# Tuning a nanobody against Mycobacterium avium Gp42

The target was Gp42 from Mycobacterium avium, possibly a single domain of it.

Target sequence: MCRPTLCWNADNVAMLMEFRDIRNRAALAKAINWPRTTVYRSFNEDWSGRVRMEVLVAMSVTFDVPIGWLVLDPQER

Starting nanobody, numbered sequentially along the chain: EVQLQESGGGLVQAGGSLRLSCAASGRTFGVVYMGWFRQAPGKEREFVAEIRWRDGSTYYADSVKGRFTISRDNAKNTVYLQMNSLKPEDTAVYYCAALDLFSEDGSYWGQGTQVTVSS

Co-folded model of the target and the binder:
Amino acid sequence: MCRPTLCWNADNVAMLMEFRDIRNRAALAKAINWPRTTVYRSFNEDWSGRVRMEVLVAMSVTFDVPIGWLVLDPQER
Amino acid sequence: EVQLQESGGGLVQAGGSLRLSCAASGRTFGVVYMGWFRQAPGKEREFVAEIRWRDGSTYYADSVKGRFTISRDNAKNTVYLQMNSLKPEDTAVYYCAALDLFSEDGSYWGQGTQVTVSS
């Protein structure tokens, strides 16, 4: 359930994870150098969830993708 | 839209080499990564190699590191996978894939090319 807050584009994130051979949220936490608890609070197992800014920035920098690509545009949902 | 066409697959003896090619056509300016995946019968698709489009950096699965080399020709929008020291366990359908910023699905995939390594 994604109330009027920023939510992950789960399809795009899942595809990025496949390309980076990242199989779960724990592996993502290691890859972006953030605690598992921070990542688990932001991502469900299917890569959906509510965006936390620190995770968003880390993913964009680490994986070289724009922040807008990682999230759902609230006007297009 | 981006279309990906693989070529270069075939039958080869163990210890041999093959070079796969993947030609990208269409609107390729949004591509961030291109790479190769493979799927053997009865197994899940697995990552093989990728190249980051912006800076050319490469990453390999442990099972192919040191034997396979991914490279690109930016002038032709083509990615290559040089496969050396092939083993029977490398037998699979190899797929070229691109992670793309403007795709509705986030990616584009080729139809695959069969690589068969006989002992």
């Amino acid at each position: 359930m994604c109330r009027p807050t920023l939510c992950w584009n789960a399809d795009n994130v899942a595809m990025l994870m496949e390309f980076r051979d990242i199989r779960n949220r724990a592996a993502l936490a290691k890859a972006i150098n953030w605690p598992r608890t921070t990542v688990y609070r932001s991502f469900n197992e299917d890569w959906s969830g509510r965006v936390r800014m620190e995770v968003l920035v880390a993913m964009s920098v680490t994986f070289d993708v724009p922040i807008g690509w990682l999230v759902l545009d609230p006007q297009e949902r | 839209e981006v279309q990906l066409q693989e070529s270069g697959g075939g039958l080869v003896q163990a210890g041999g080499s093959l070079r796969l090619s993947c030609a990208a056509s269409g609107r390729t300016f949004g591509v961030v990564y291109m790479g190769w995946f493979r799927q053997a019968p009865g197994k899940e698709r697995e990552f093989v190699a990728e190249i980051r489009w912006r800076d050319g950096s490469t990453y390999y699965a442990d099972s192919v590191k040191g034997r396979f080399t991914i490279s690109r020709d930016n002038a032709k929008n083509t990615v290559y996978l040089q496969m050396n020291s092939l083993k029977p366990e490398d037998t699979a359908v190899y797929y070229c894939a691109a992670l793309d910023l403007f795709s509705e699905d986030g990616s584009y995939w080729g139809q695959g090319t069969q690589v068969t390594v006989s002992s």

All structures and binding outcomes here came from prediction rather than measurement.

## 1. Asp100Trp

The first substitution replaced Asp100 in the binder's CDR3, which only grazed target Trp69. The Asp100Trp variant was predicted to engage the target far less strongly than the starting design, which remained the reference. No reliable bound arrangement emerged, leaving the cause uncertain, though the bulky indole may have disturbed the loop.

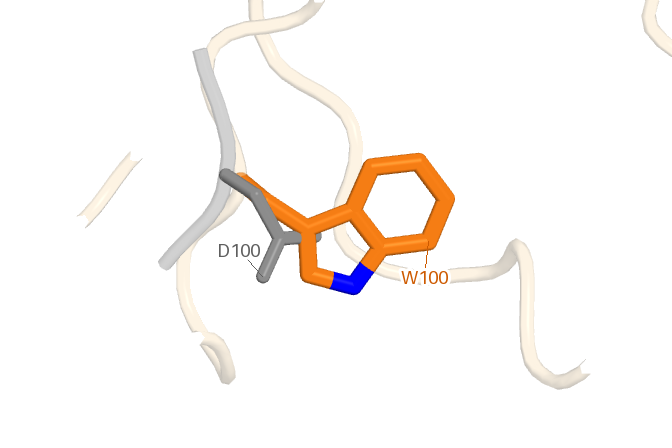
Asp100Trp, with the old side chain in gray and the new in orange; target residues, blue in these close-ups, are too distant to appear here. In every panel, a dashed line is a polar contact in that particular model; the text goes by what most predictions agree on, which may be fewer bonds.

## 2. Phe29Ser

Binder Phe29, in CDR1, had no consistent contact with the target. With Phe29Ser in place, predicted binding rose, and this variant became the reference. Serine made no consistent contact either, so the interface did not explain the gain.

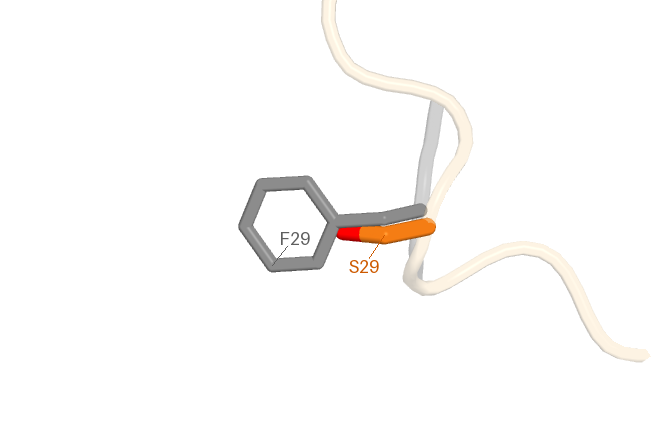
Phe29Ser, with no target residue near enough to be drawn.

## 3. Ser107Ala

In CDR3, binder Ser107 rested against target Met15. The binder with Ser107Ala was expected to bind more avidly than the reference, and the substitution was carried forward. Alanine kept the Met15 contact and added target Phe19. Removing the hydroxyl probably made a better match for these nonpolar helix residues without adding bulk.

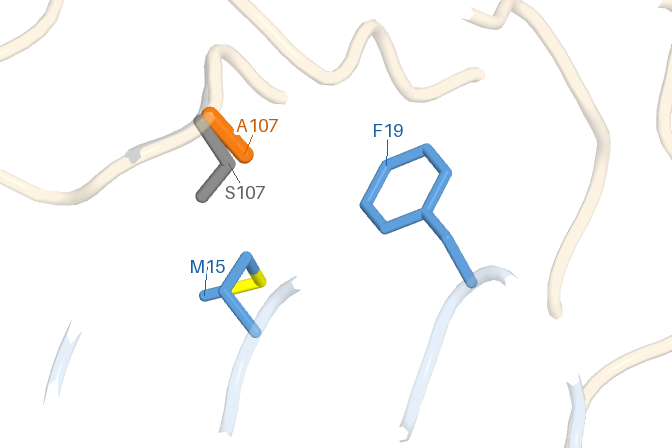
Ser107Ala beside target Met15 and Phe19.

## 4. Glu50Val

Binder Glu50, in CDR2, lay against target Arg20 and formed a salt bridge with it. The Glu50Val variant engaged the target more strongly in the model and became the reference, now carrying three substitutions.

Valine gave up Arg20 and packed against target Phe19, while binder Tyr33 gained packing on target Phe63. A salt bridge must repay the cost of stripping water from its charges, and here nonpolar contact was apparently worth more.

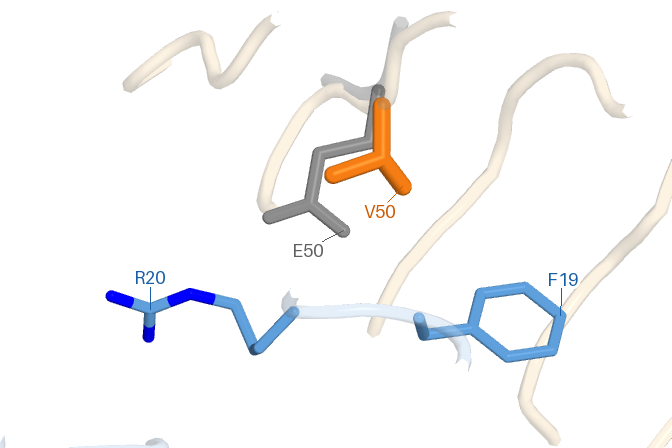
Glu50Val beside target Phe19 and Arg20.

## 5. Val32Tyr

Binder Val32, in CDR1, touched Asp64 in a target loop. With Val32Tyr in place, computed binding fell, so valine stayed. Tyrosine reached target Asp64, Val65 and Pro66, but the wider contact brought no benefit. Its rigid ring may have fitted this loop awkwardly.

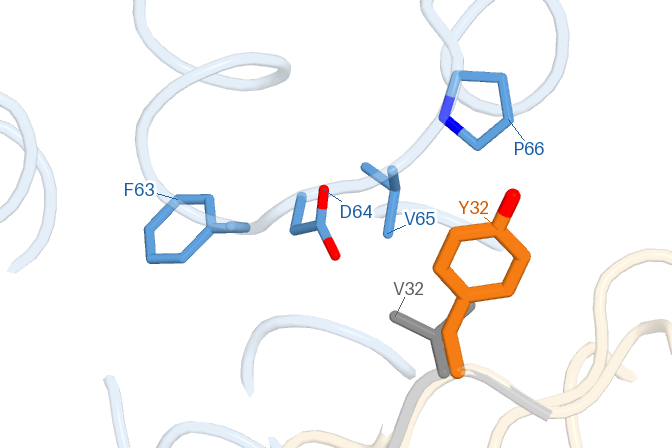
Val32Tyr beside target Phe63, Asp64, Val65 and Pro66.

## 6. Val32Arg

The same binder valine, next to target Asp64, was changed to arginine. The binder with Val32Arg was expected to bind about as avidly as the reference, which was retained.

The flexible arginine formed a salt bridge with Asp64 and a hydrogen bond to its backbone, but binder Arg52 stopped packing against that residue. With binder Arg54 already pairing with Asp64, another positive charge may have had little to add.

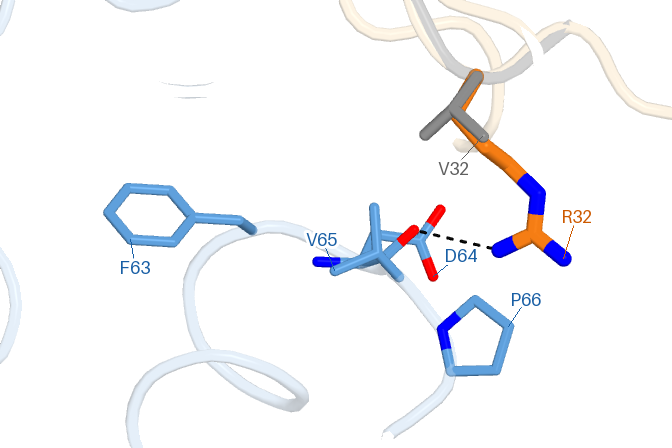
Val32Arg beside target Phe63, Asp64, Val65 and Pro66.

## 7. Leu99Val

Binder Leu99, in CDR3, nestled among target Met15, Leu16, Phe19 and Trp69. The Leu99Val variant was predicted to engage the target much less strongly than the reference and was dropped.

Valine kept Phe19 and Trp69 but missed Met15 and Leu16. Binder Tyr33 traded packing on Phe19 for Leu16, and binder Val32 and Arg52 no longer packed on target Asp64. The shorter side chain probably underfilled the hydrophobic patch and let the interface shift.

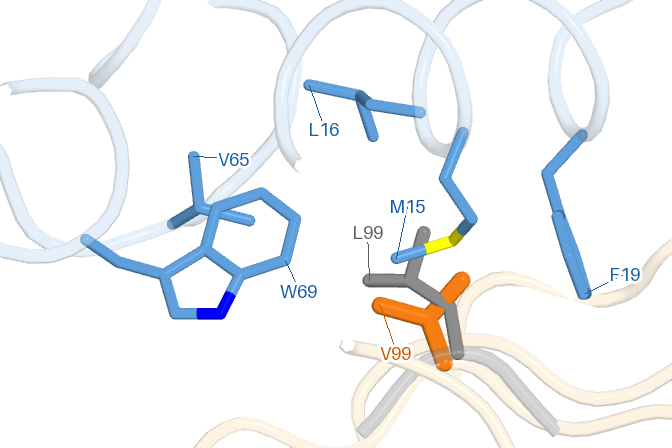
Leu99Val among target Met15, Leu16, Phe19, Val65 and Trp69.

## 8. Ala107Ile

Binder Ala107 in CDR3 sat against target Met15 and Phe19. With Ala107Ile in place, modelled binding fell sharply, and alanine was kept.

Isoleucine touched the same residues, while binder Val32 lost target Asp64 and binder Tyr33 picked up target Leu16. The space was probably too tight for a large, branched side chain, however hydrophobic.

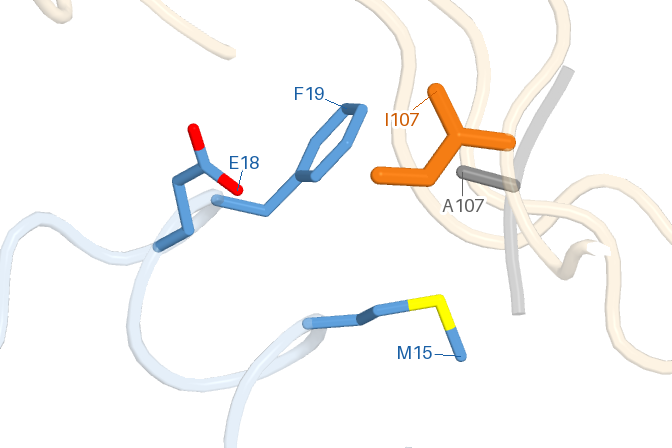
Ala107Ile beside target Met15, Glu18 and Phe19.

## 9. Leu99Ala

Binder Leu99, in contact with target Met15, Leu16, Phe19 and Trp69, was next changed to alanine. This binder was expected to bind far less avidly, leaving the reference unchanged.

Alanine reached only Phe19. Binder Tyr33 again gained Leu16, and binder Val32 lost target Asp64. As with valine, the likely problem was too little side chain to span the patch.

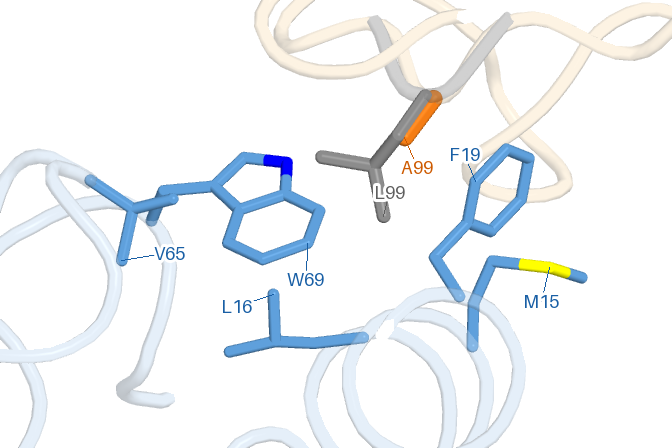
Leu99Ala among target Met15, Leu16, Phe19, Val65 and Trp69.

## 10. Tyr33Leu

Binder Tyr33, in CDR1, packed against target Phe19, Arg20 and Phe63, and hydrogen-bonded to Arg20 and the Phe63 backbone. The Tyr33Leu variant was computed to engage the target far less strongly than the reference and was discarded.

The model found no dependable docking position. Leucine lacks both the flat ring and the hydroxyl, so it presumably could replace neither the aromatic packing nor the side chain's hydrogen bonding.

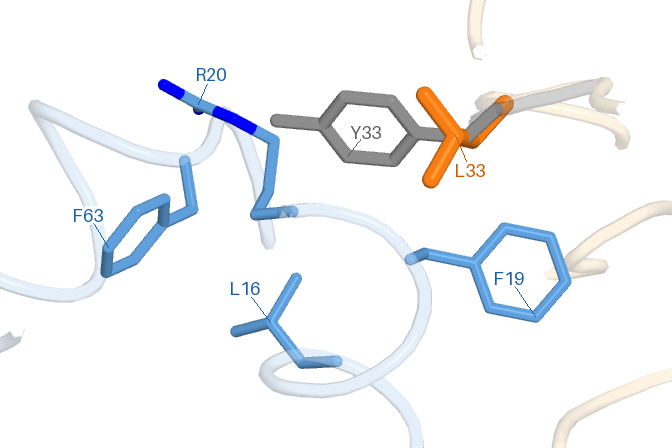
Tyr33Leu, overlaid on the reference pose, with target Leu16, Phe19, Arg20 and Phe63.

## 11. Val32Gly

Glycine was tried in place of binder Val32, the CDR1 neighbor of target Asp64. With Val32Gly in place, predicted binding declined, and the reference stood.

Glycine made no lasting target contact. Binder Tyr33 exchanged packing on target Phe63 for Leu16, and binder Leu101 gained target Val65. Removing the side chain may have loosened CDR1 right beside Tyr33.

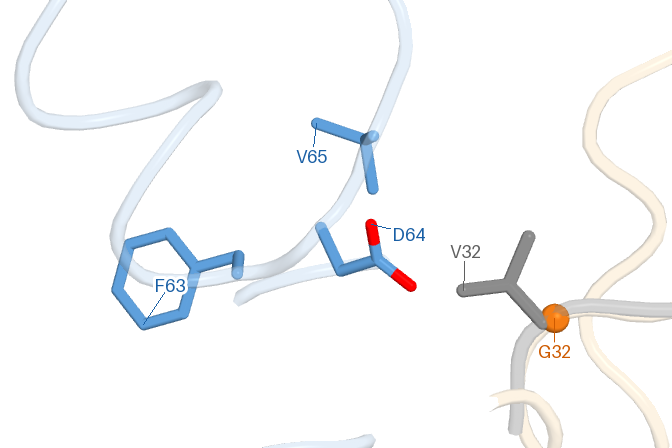
Val32Gly beside target Phe63, Asp64 and Val65.

## 12. Tyr59Phe

Binder Tyr59, in CDR2, leaned against target Arg20. The binder with Tyr59Phe was expected to bind about as avidly as the reference and was not adopted. Phenylalanine preserved the Arg20 contact, suggesting that the hydroxyl contributed little here.

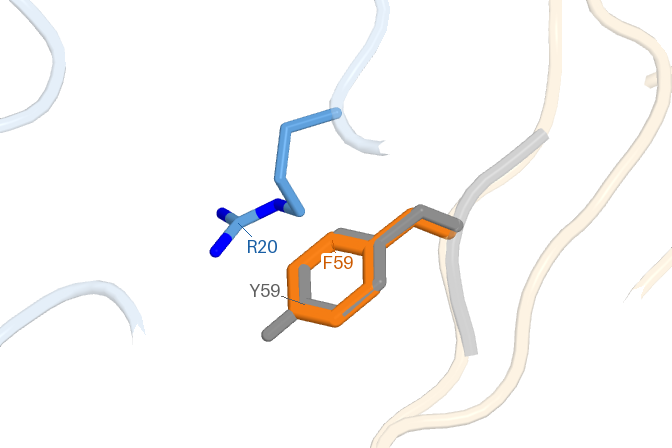
Tyr59Phe beside target Arg20.

## 13. Leu101Met

Binder Leu101, in CDR3, covered target Pro66 and Trp69. The Leu101Met variant engaged the target less strongly in the prediction, so leucine stayed.

Methionine kept both contacts and added target Val65, while binder Val32 lost target Asp64. The longer, more flexible chain may have fitted less snugly than leucine.

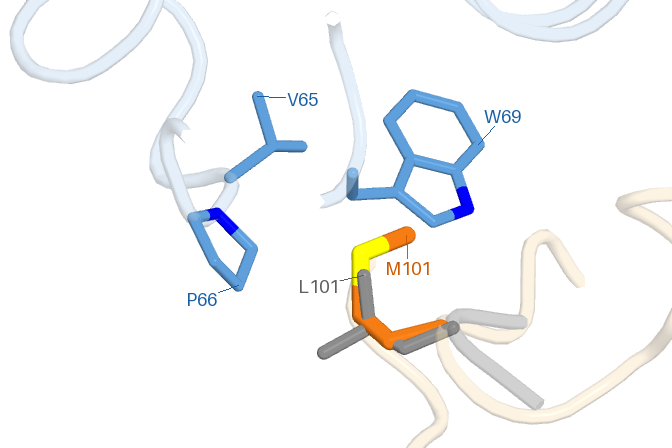
Leu101Met beside target Val65, Pro66 and Trp69.

## 14. Leu99Phe

Phenylalanine replaced binder Leu99 amid target Met15, Leu16, Phe19 and Trp69. With Leu99Phe in place, computed binding dropped steeply, and the reference was kept.

No trustworthy complex was obtained, but the ring was plausibly too large. Together with the valine and alanine variants, this suggested a site closely matched to leucine's size and shape.

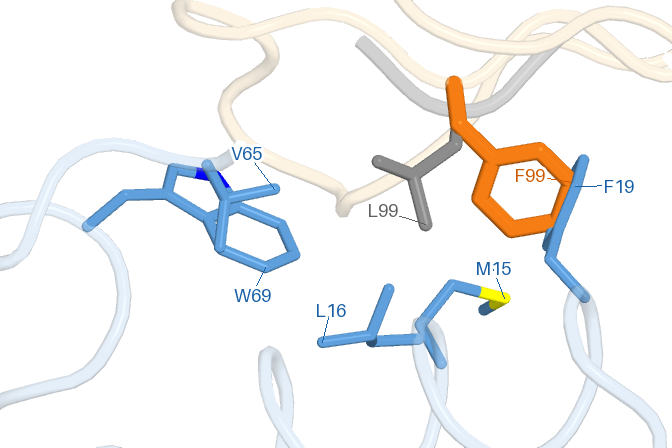
Leu99Phe, overlaid on the reference pose, with target Met15, Leu16, Phe19, Val65 and Trp69.

## 15. Ala107Thr

Binder Ala107, against target Met15 and Phe19, was changed to threonine. The binder with Ala107Thr was expected to bind less avidly than the reference and was set aside.

Threonine touched only Phe19. Binder Leu99 also lost Met15, binder Val32 lost target Asp64, and binder Tyr33 gained target Leu16. Threonine combines serine's hydroxyl with branching like isoleucine's, and both features seemed to suit this small nonpolar space poorly.

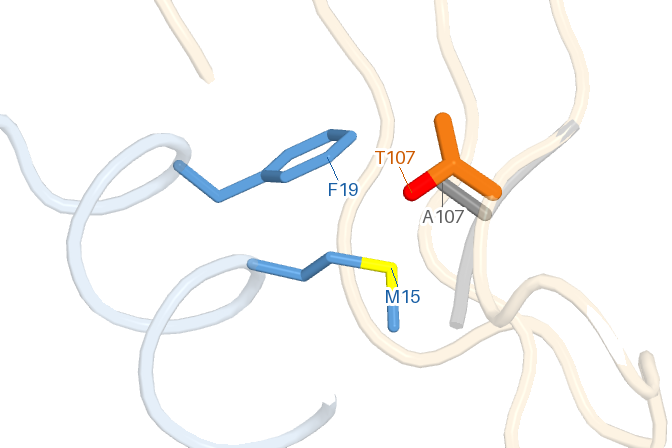
Ala107Thr beside target Met15 and Phe19.

## 16. Gly106Gln

Binder Gly106, in CDR3, only brushed target Asn12, Met15 and Trp69. The Gly106Gln variant was predicted to engage the target about as strongly as the reference, so glycine remained.

Glutamine packed against target Asp11, Asn12 and Met15 and hydrogen-bonded to Asn12. Binder Tyr33 gained target Leu16, while binder Val32 lost target Asp64. The new hydrogen bond may simply have replaced one with water.

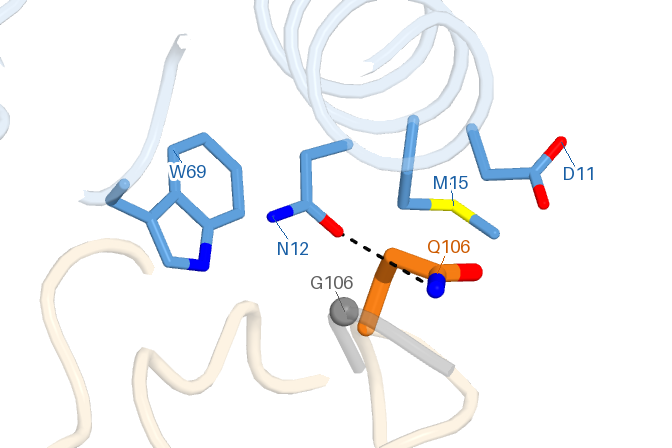
Gly106Gln beside target Asp11, Asn12, Met15 and Trp69.

## 17. Gly106Ser

Serine was also tried at binder Gly106, which lightly touched target Asn12, Met15 and Trp69. With Gly106Ser in place, modelled binding stayed roughly level, and the reference was unchanged.

Serine hydrogen-bonded to Asn12 and packed against Met15. Binder Trp109 gained Met15, and binder Val32 lost target Asp64. As with glutamine, added polar contact here appeared to be tolerated without being rewarded.

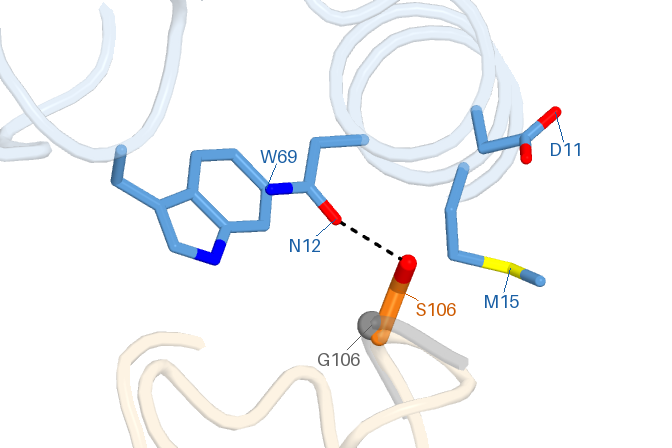
Gly106Ser beside target Asp11, Asn12, Met15 and Trp69.

## What the target wants from a binder

The best design combined Phe29Ser, Glu50Val and Ser107Ala. It was predicted to bind far better than the starting nanobody, with a confidently modelled interface.

Final sequence: EVQLQESGGGLVQAGGSLRLSCAASGRTSGVVYMGWFRQAPGKEREFVAVIRWRDGSTYYADSVKGRFTISRDNAKNTVYLQMNSLKPEDTAVYYCAALDLFSEDGAYWGQGTQVTVSS

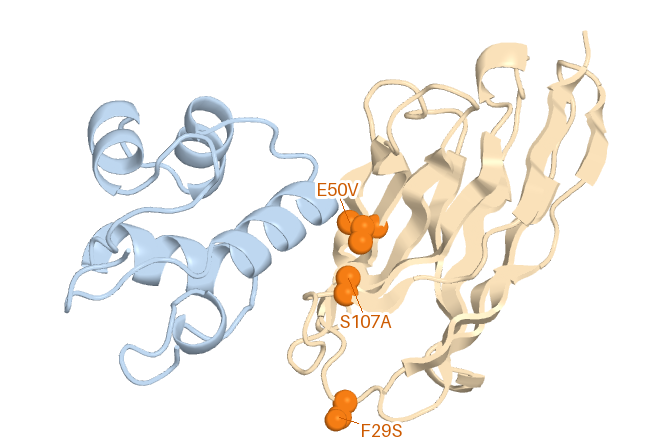
The whole final complex, with the target in pale blue, the binder in pale orange and the substituted side chains as orange spheres.

The predictions favored closely fitted nonpolar packing around target Phe19, which was touched by binder Tyr33, Phe37, Phe47, Val50, Ala97, Leu99 and Ala107. In the binder's CDR3, they favored leucine at 99 to span target Met15, Leu16, Phe19 and Trp69, leucine at 101 over target Pro66 and Trp69, and a small nonpolar residue at 107. Binder position 33 favored tyrosine for its combined packing and hydrogen bonding, and position 50 favored valine over a charged partner for target Arg20.

Binder Arg52 and Arg54 met the target around Thr62 and Asp64, though neither was varied. Elsewhere on the binder, arginine served as well as valine at 32, phenylalanine as well as tyrosine at 59, and serine or glutamine as well as glycine at 106. Serine was preferred to phenylalanine at 29 for reasons the contacts did not reveal.

The predictions argued against resizing binder Leu99, enlarging Ala107, replacing Tyr33 with leucine, or placing tryptophan at 100, methionine at 101, or tyrosine or glycine at 32. Extra contacts alone were a poor guide: what the predictions favored was a side chain of the right size and polarity for its site.